# Side-chain replacements in a nanobody against a Tibeticola lipase secretion chaperone

The starting design is a 118-residue nanobody (VHH) modelled against a helical surface of a lipase secretion chaperone from Tibeticola. The target sequence may represent one domain of that protein. All structures are predictions, and changes in binding are computed from them rather than measured.

Target: MLRHPNLEPEARQRALAELEADLPEPLRAGRAESVRHLEVLSLEQSLRAQRASPQERFEQRAARFGVEVATRLMRLDEEEQDWNRRLDAYAAALPSARTEQERARLQEHWFTPEERLRLEAALSARSQH

Starting design: QVQLQESGGGLVQAGGSLRLSCAGSGRTSSVYDMAWFRQAPGKEREFVSSIDLRYGLKVYRDSVKGRFTIARDNAANAVYLQMNSLKPEDTAVYYCAALGPDFGFDYWGQGTQVTVSS

Computed backbone of the complex, before any changes:
Amino acid sequence: MLRHPNLEPEARQRALAELEADLPEPLRAGRAESVRHLEVLSLEQSLRAQRASPQERFEQRAARFGVEVATRLMRLDEEEQDWNRRLDAYAAALPSARTEQERARLQEHWFTPEERLRLEAALSARSQH
Amino acid sequence: QVQLQESGGGLVQAGGSLRLSCAGSGRTSSVYDMAWFRQAPGKEREFVSSIDLRYGLKVYRDSVKGRFTIARDNAANAVYLQMNSLKPEDTAVYYCAALGPDFGFDYWGQGTQVTVSS
């Protein structure tokens, strides 16, 4: 049984799916859901390619999906950035933690108990190219 | 349960400034974003600005960028909107809102009137 699939992409996909479910519903469920999913992915890819600023991301998301969805997406962006900054700090300090006790204290410094359950998979996913 | 109370509205001449405040009470630890909306008579309510209370990220409606500033007031545990270079088209009832766990703005204040005269 797989213990920890790639947490970062799966967590983002799940968060995007939750936001897609919150989109306004005059649309028919089957085909409308597929079109909405593609629209979110297309916009997110475009924003990444533009290296859009937070304000630019908000404006384009709000124009397409409304202010509530745009505000939530901005929060998800900030959570992802914060997660990655903490992973970077942990990874940089890890070579100096030589014992299991030292590694445990390092993990407690940067991560909640729930987050620590995901660290191994998260670090593995980031080391891949 | 989050309760929001706006203050700071009033009458001001064009070019002037006002500072709106929004104080929250209740289960404010579950609020991640605070926002300002406004509604002029006969118009739909529109977004003005928001702040992420955890990370501090701020966003603005295009028409107020450079004139309005949203900020957290650390001393009062409140959020405020500094409105400079006010124009008559800024005249509206201003509402404070908070982003709830349902991914919508579920909590709203009663509003404060801002009137900008020529």

Numbering is sequential along each chain, not by an antibody scheme. In the binder's CDR2, Y55 lies against target E78, E79 and D82, L57 against target P54, M74 and E78, and V59 against target Q55 and F58. In CDR3, L99, F103 and F105 cover target E68, T71 and R72, while Y32 of CDR1 meets target R75. The framework also takes part: binder F47 touches target F58 and V67, and binder K65 forms a salt bridge with target E59.

Every replacement is in the binder. Each variant is made from, and compared with, the best design so far, called the incumbent.

## 1. Y55T

Y55T is predicted to impair binding. The CDR2 tyrosine rests against target E78, E79 and D82, and with threonine the binder has no reliable pose. A short, branched side chain probably cannot span the surface that the ring covers. The starting design remains the incumbent.

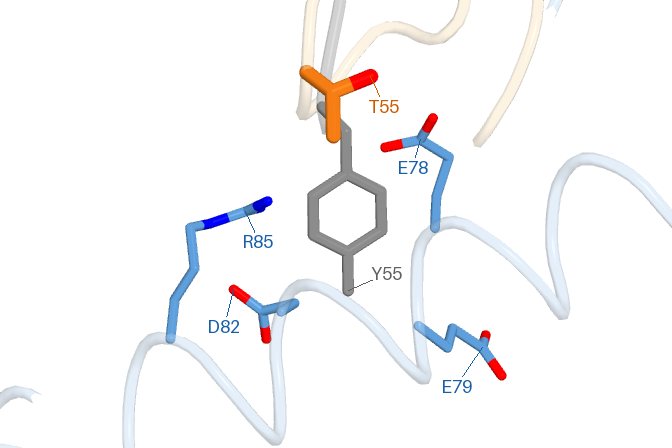
Y55T near target E78, E79, D82 and R85, with the old side chain gray, the new one orange and target residues blue. These views use one predicted model apiece and draw its polar contacts as dashes; only those that persist from model to model count as bonds in the text.

## 2. Y55L/F103L

The Y55L/F103L variant is a poorer predicted binder and is set aside. It removes the rings that meet the target's acidic E78/E79/D82 patch and R72, respectively, and its placement is uncertain. Leucine is hydrophobic but lacks a broad, flat face, which could matter at either position.

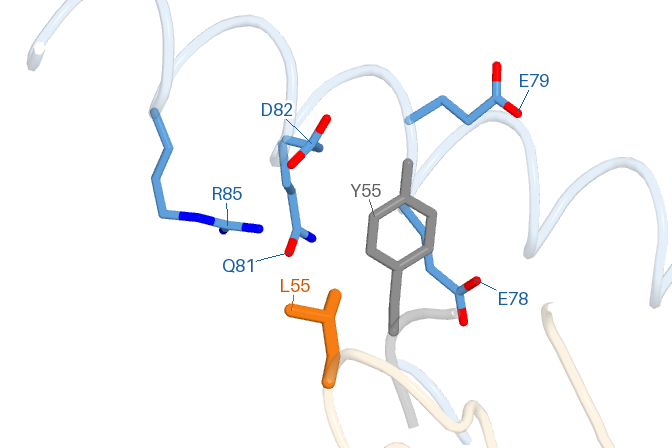
Y55L beside target E78, E79, Q81 and D82.

## 3. Y32D/L57F/F105V

With Y32D/L57F/F105V, predicted binding is weaker, so the incumbent stays. Binder Y32 originally touches target R75, L57 touches target P54, M74 and E78, and F105 lies on target E68 and T71, with a backbone hydrogen bond to E68. No dependable pose emerges. Shrinking the side chain at binder 105 may cost packing, but the effects cannot be separated.

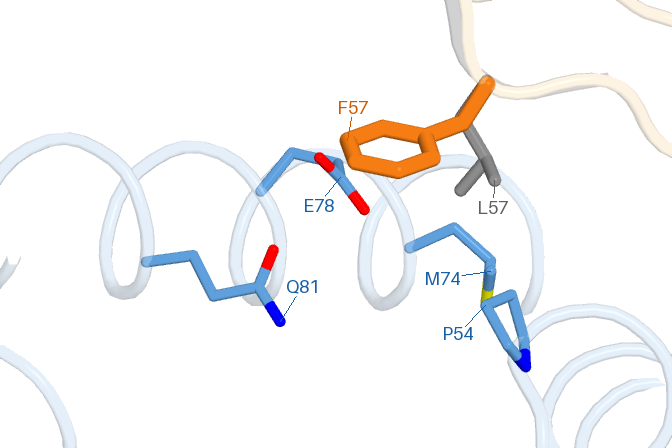
L57F, laid onto the earlier design's pose, near target P54, M74 and E78.

## 4. D52Q/V59S/D102K

D52Q/V59S/D102K is predicted to bind worse and is not kept. In the incumbent, binder D52 only grazes target R75 and E78, D102 has no stable contact, and V59 sits against target Q55 and F58. The variant cannot be placed with confidence. Putting a small polar serine beside the target's phenylalanine is one plausible cause, though it is not tested alone.

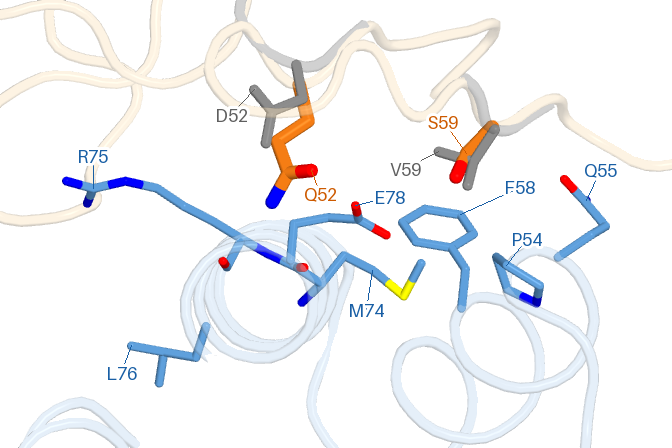
V59S and D52Q, laid onto the earlier design's pose, with target Q55, F58, R75 and E78.

## 5. Y32L/R54E

Y32L/R54E is predicted to improve binding and becomes the incumbent. In CDR1, leucine preserves the tyrosine's contact with target R75. In CDR2, binder R54 has no lasting contact, whereas E54 forms a salt bridge with that same target arginine. Charge complementarity is a reasonable explanation, although neither replacement can be credited individually.

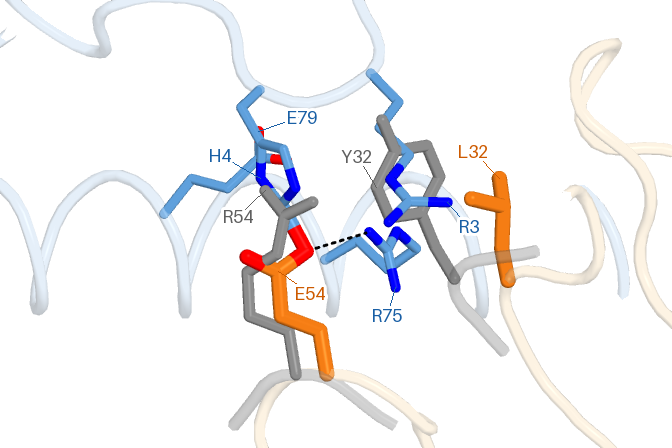
R54E and Y32L around target R75 and E79.

## 6. D33L

The D33L variant is predicted to bind more tightly and is carried forward. The CDR1 aspartate gives up a salt bridge with target R75, and the leucine settles against target F58 and V67 as the pose shifts.

Binder L32 moves from target R75 to T71, and binder D52 and Y55 both reach target M74. Binder D52 also loses a salt bridge with R75, and binder F47 leaves target F58. This single replacement suggests that covering the target's hydrophobic patch is worth more here than the ion pairs surrendered, which must compete with water.

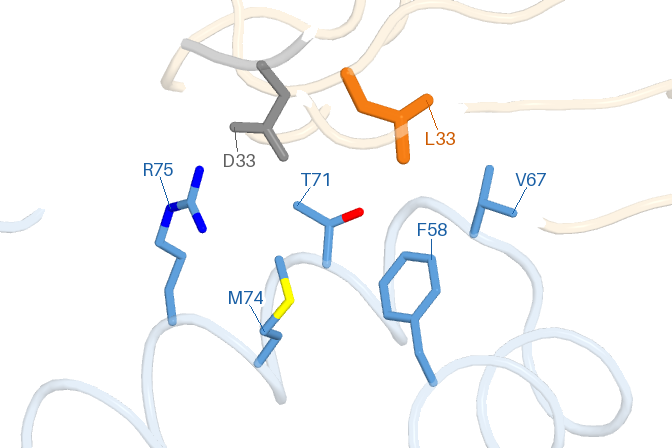
D33L among target F58, V67, T71, M74 and R75.

## 7. D52V/L57Y/F105L

Predicted binding is much weaker for D52V/L57Y/F105L, and the incumbent is unchanged. In the shifted pose, binder D52 touches target M74, L57 meets target P54, Q55 and F58, and F105 covers target V67 and E68. The variant yields no trustworthy arrangement, so the contacts cannot show which replacement is responsible.

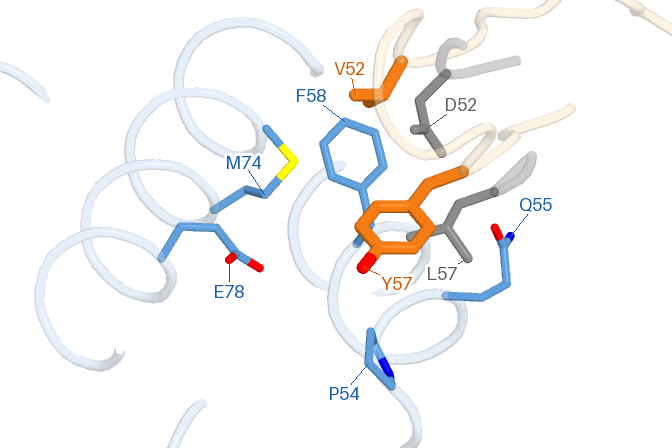
L57Y and D52V near target P54, Q55, F58 and M74.

## 8. D52V/L57Y/K58T

D52V/L57Y/K58T is a better predicted binder and takes over as the incumbent. Binder V52 keeps the contact with target M74 and adds target F58. Binder Y57 retains target P54, Q55 and F58 while extending to M74. Binder position 58 hydrogen-bonds to target Q55 through its backbone both before and after.

Fuller coverage of the hydrophobic patch may explain the gain. Variant 7 shares D52V and L57Y, so its outcome points to F105L as harmful, unless K58T is needed to support the other replacements.

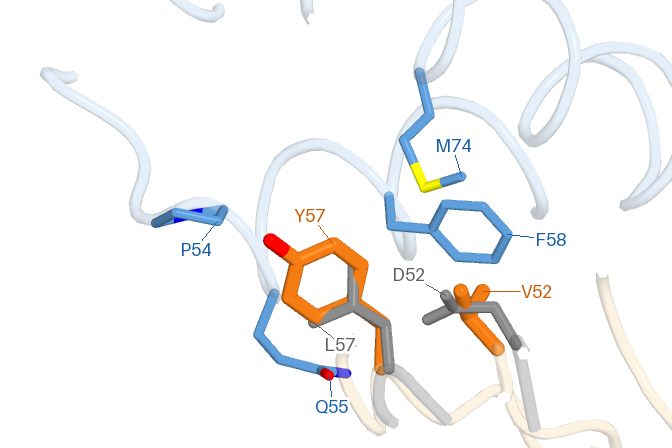
L57Y and D52V with target P54, Q55, F58 and M74.

## 9. L33F/Y57M

L33F/Y57M is predicted to bind far worse and is dropped. Binder L33 fits against target F58 and V67, and Y57 spans target P54, Q55, F58 and M74; the variant has no well-defined pose. Phenylalanine may crowd the leucine's site, or flexible methionine may cover less than the tyrosine. Hydrophobicity alone does not appear sufficient.

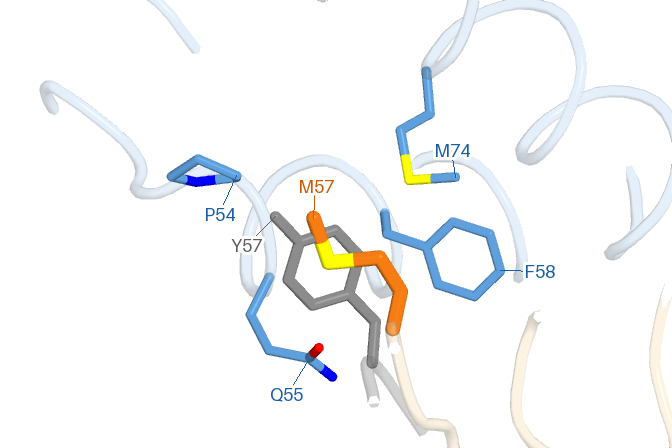
Y57M beside target P54, Q55, F58 and M74.

## 10. L99G/F105L

L99G/F105L is predicted to impair binding severely, leaving the incumbent in place. These CDR3 residues cover adjoining target surface, L99 at E68 and T71 and F105 at V67 and E68. Glycine removes a side chain and may loosen the loop, while leucine removes a ring. The pose becomes uncertain, as in variants 3 and 7, which also replace binder F105, always alongside other changes.

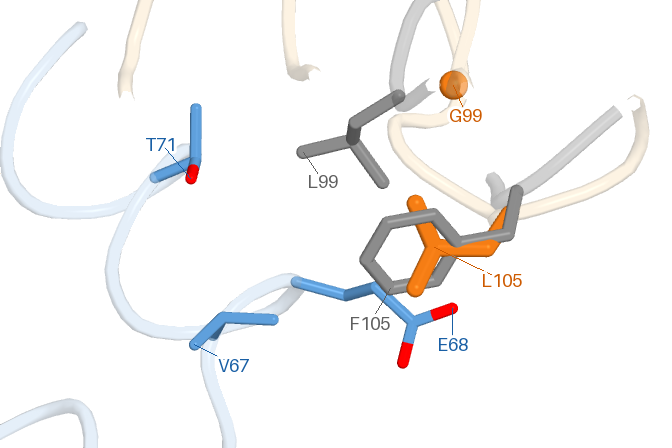
F105L and L99G next to target V67, E68 and T71.

## 11. L32W/V52W

The L32W/V52W variant is a much poorer predicted binder and is not adopted. Binder W32 still touches target T71, W52 still touches target F58 and M74, and both now reach target R75. Elsewhere, binder Y55 loses target M74, and binder E54 is no longer near the like charge of target E78. The bulky indoles may disturb the neighboring fit; added contacts need not mean a better interface.

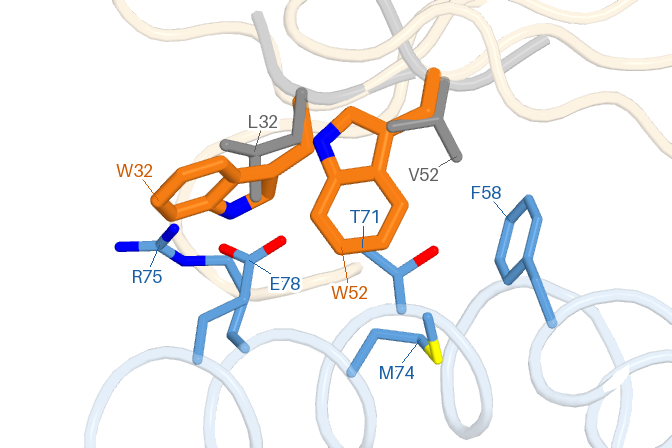
V52W and L32W among target F58, T71, M74 and R75.

## 12. V52I/Y57R/T58I

V52I/Y57R/T58I is predicted to bind much more weakly, and the incumbent stands. Binder I52 adds target T71 to the valine's contacts, R57 touches the same residues as the tyrosine, and I58 keeps the backbone bond to target Q55. Binder E54 even escapes its proximity to target E78. These contacts do not explain the loss, though placing arginine's charge against target F58 and M74 could be costly.

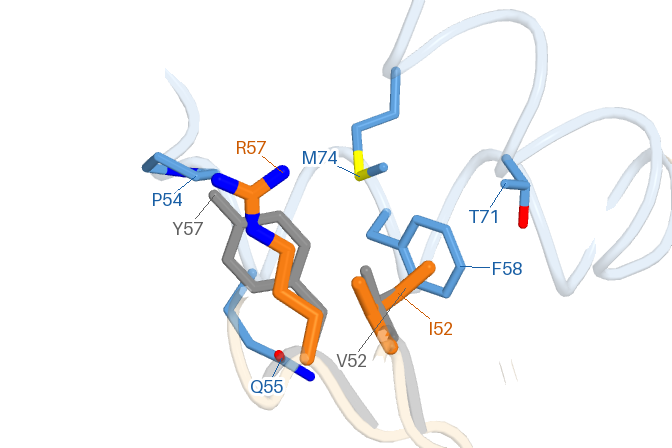
Y57R and V52I with target P54, Q55, F58, T71 and M74.

## 13. L32I/Y57G

For L32I/Y57G, predicted binding is far weaker, and neither replacement is kept. Isoleucine changes the branching of the side chain that meets target T71, while glycine removes the entire ring lying across target P54, Q55, F58 and M74. No convincing pose is found. The missing ring is the likelier cause, but it is not isolated.

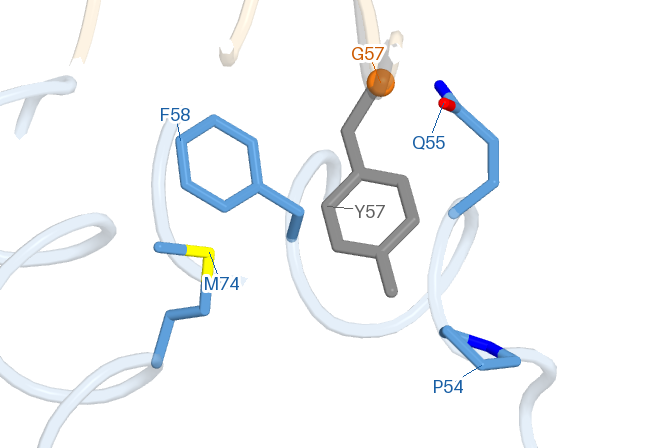
Y57G, laid onto the earlier design's pose, near target P54, Q55, F58 and M74.

## 14. Y55F/F103M

Y55F/F103M leaves predicted binding about the same, so the incumbent is retained. Binder F55 stays against target M74 and E78 but cannot make the tyrosine's hydrogen bond to E78. Binder M103 keeps target T71 and R72 and loses R75. Taken with variants 1 and 2, this suggests that the ring at binder 55 matters more than its hydroxyl.

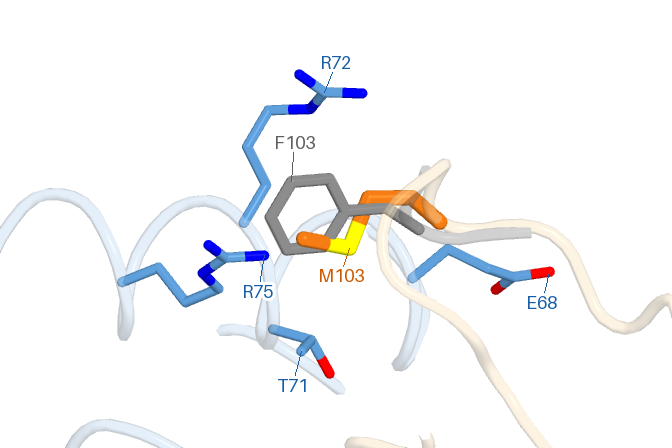
F103M beside target E68, T71, R72 and R75.

## 15. Y57F/P101E

Y57F/P101E is predicted to bind about as well as the incumbent, which stays. Binder F57 reproduces the tyrosine's contacts, and binder position 101 makes no persistent contact as either proline or glutamate. Binder L33 loses target V67 without evident penalty. The hydroxyl at binder 57 appears dispensable.

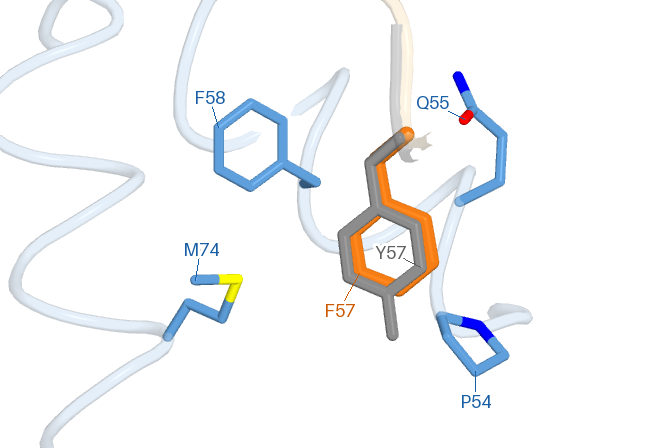
Y57F against target P54, Q55, F58 and M74.

## 16. Y57F/T58K

With Y57F/T58K, predicted binding is essentially unchanged, and the incumbent holds. The phenyl ring again covers target P54, Q55, F58 and M74, and the restored lysine keeps the bond to target Q55, as expected of a backbone interaction. This suggests that K58T contributes little in variant 8 and strengthens the case against F105L in variant 7.

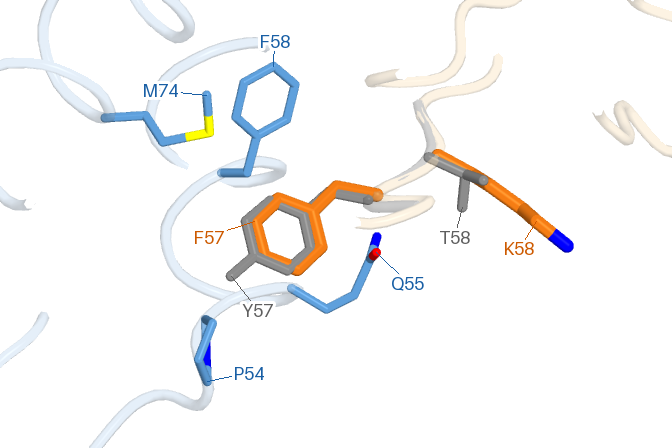
Y57F and T58K near target P54, Q55, F58 and M74.

## 17. Y57W

Y57W makes no appreciable difference to predicted binding and is not carried forward. Tryptophan meets the same target residues as tyrosine, but binder L33 loses target F58, and binder T58 loses its backbone bond to target Q55. The site accepts a larger ring, whose extra surface may offset those losses.

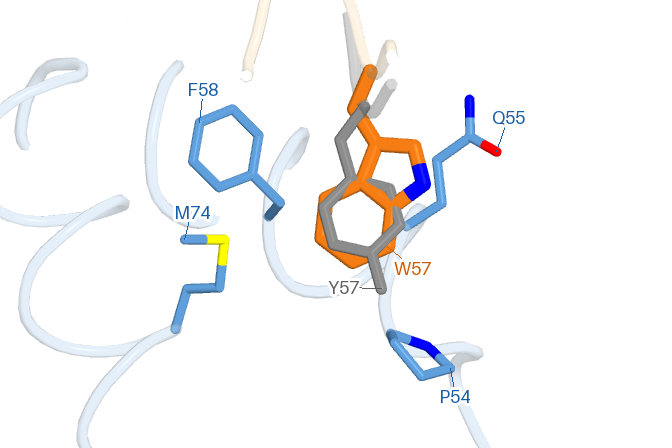
Y57W alongside target P54, Q55, F58 and M74.

## 18. L32Y/V52E

The L32Y/V52E variant is a comparable predicted binder and does not displace the incumbent. Binder Y32 touches target R75 as well as T71, E52 maintains the contacts with target F58 and M74, and binder E54 regains its salt bridge with R75. Glutamate's methylenes may stand in for valine, or the added R75 interactions may compensate for a cost. Binder 52 thus need not be strictly hydrophobic.

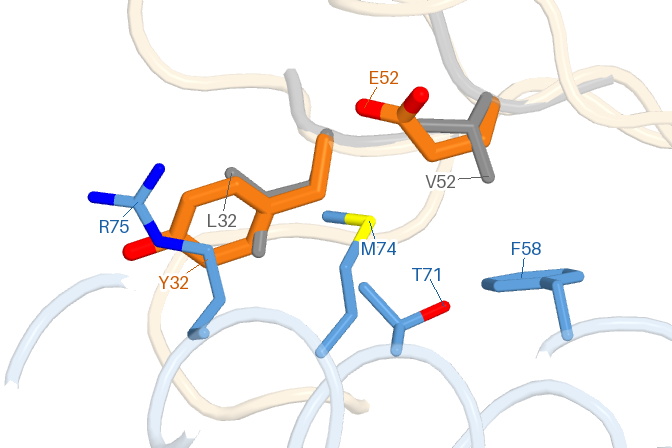
V52E and L32Y with target F58, T71, M74 and R75, the old binder laid onto the new pose.

## The best design

Variant 8 is the best design overall, carrying Y32L/D33L/D52V/R54E/L57Y/K58T relative to the start. It is predicted to bind far better than the starting design, and its modelled interface is moderately confident.

Final design: QVQLQESGGGLVQAGGSLRLSCAGSGRTSSVLLMAWFRQAPGKEREFVSSIVLEYGYTVYRDSVKGRFTIARDNAANAVYLQMNSLKPEDTAVYYCAALGPDFGFDYWGQGTQVTVSS

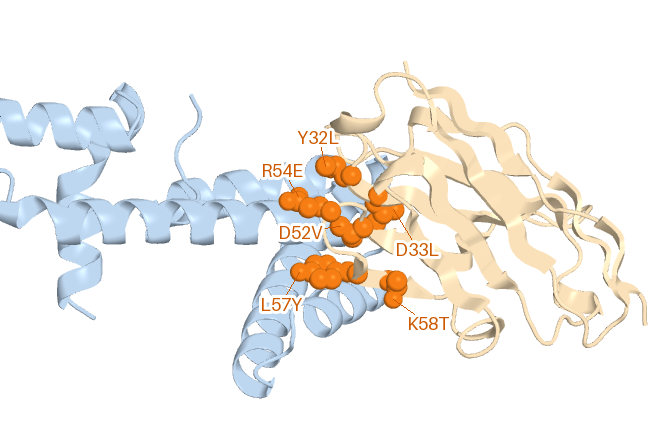
The whole final complex, with the target pale blue, the binder pale orange and side chains that differ from the start as orange spheres.

## What this target wants from a binder

The predictions favor covering the hydrophobic patch formed by target F58, V67 and M74. Leucine at binder 33 has the clearest support, with V52, V59 and framework F47 sharing that surface. Binder 57 suits an aromatic side chain across target P54, Q55, F58 and M74, and tyrosine, phenylalanine and tryptophan perform similarly. Binder 55 appears to need a ring, with or without a hydroxyl, beside target M74 and E78.

In CDR3, the predictions favor keeping F105 over target V67 and E68, and L99 over E68 and T71. Binder 103, against target T71 and R72, accepts phenylalanine or methionine. Binder 32 accommodates leucine or tyrosine near target T71, and binder 58 contributes through its backbone. Salt bridges with target R75 appear optional: binder E54 lacks one in the final design and sits near the like-charged target E78.

The predictions disfavor threonine at binder 55. On the less certain evidence of combined replacements, they also disfavor smaller side chains at binder 59, 99 and 105, glycine, methionine or arginine at 57, phenylalanine at 33, and paired tryptophans at 32 and 52.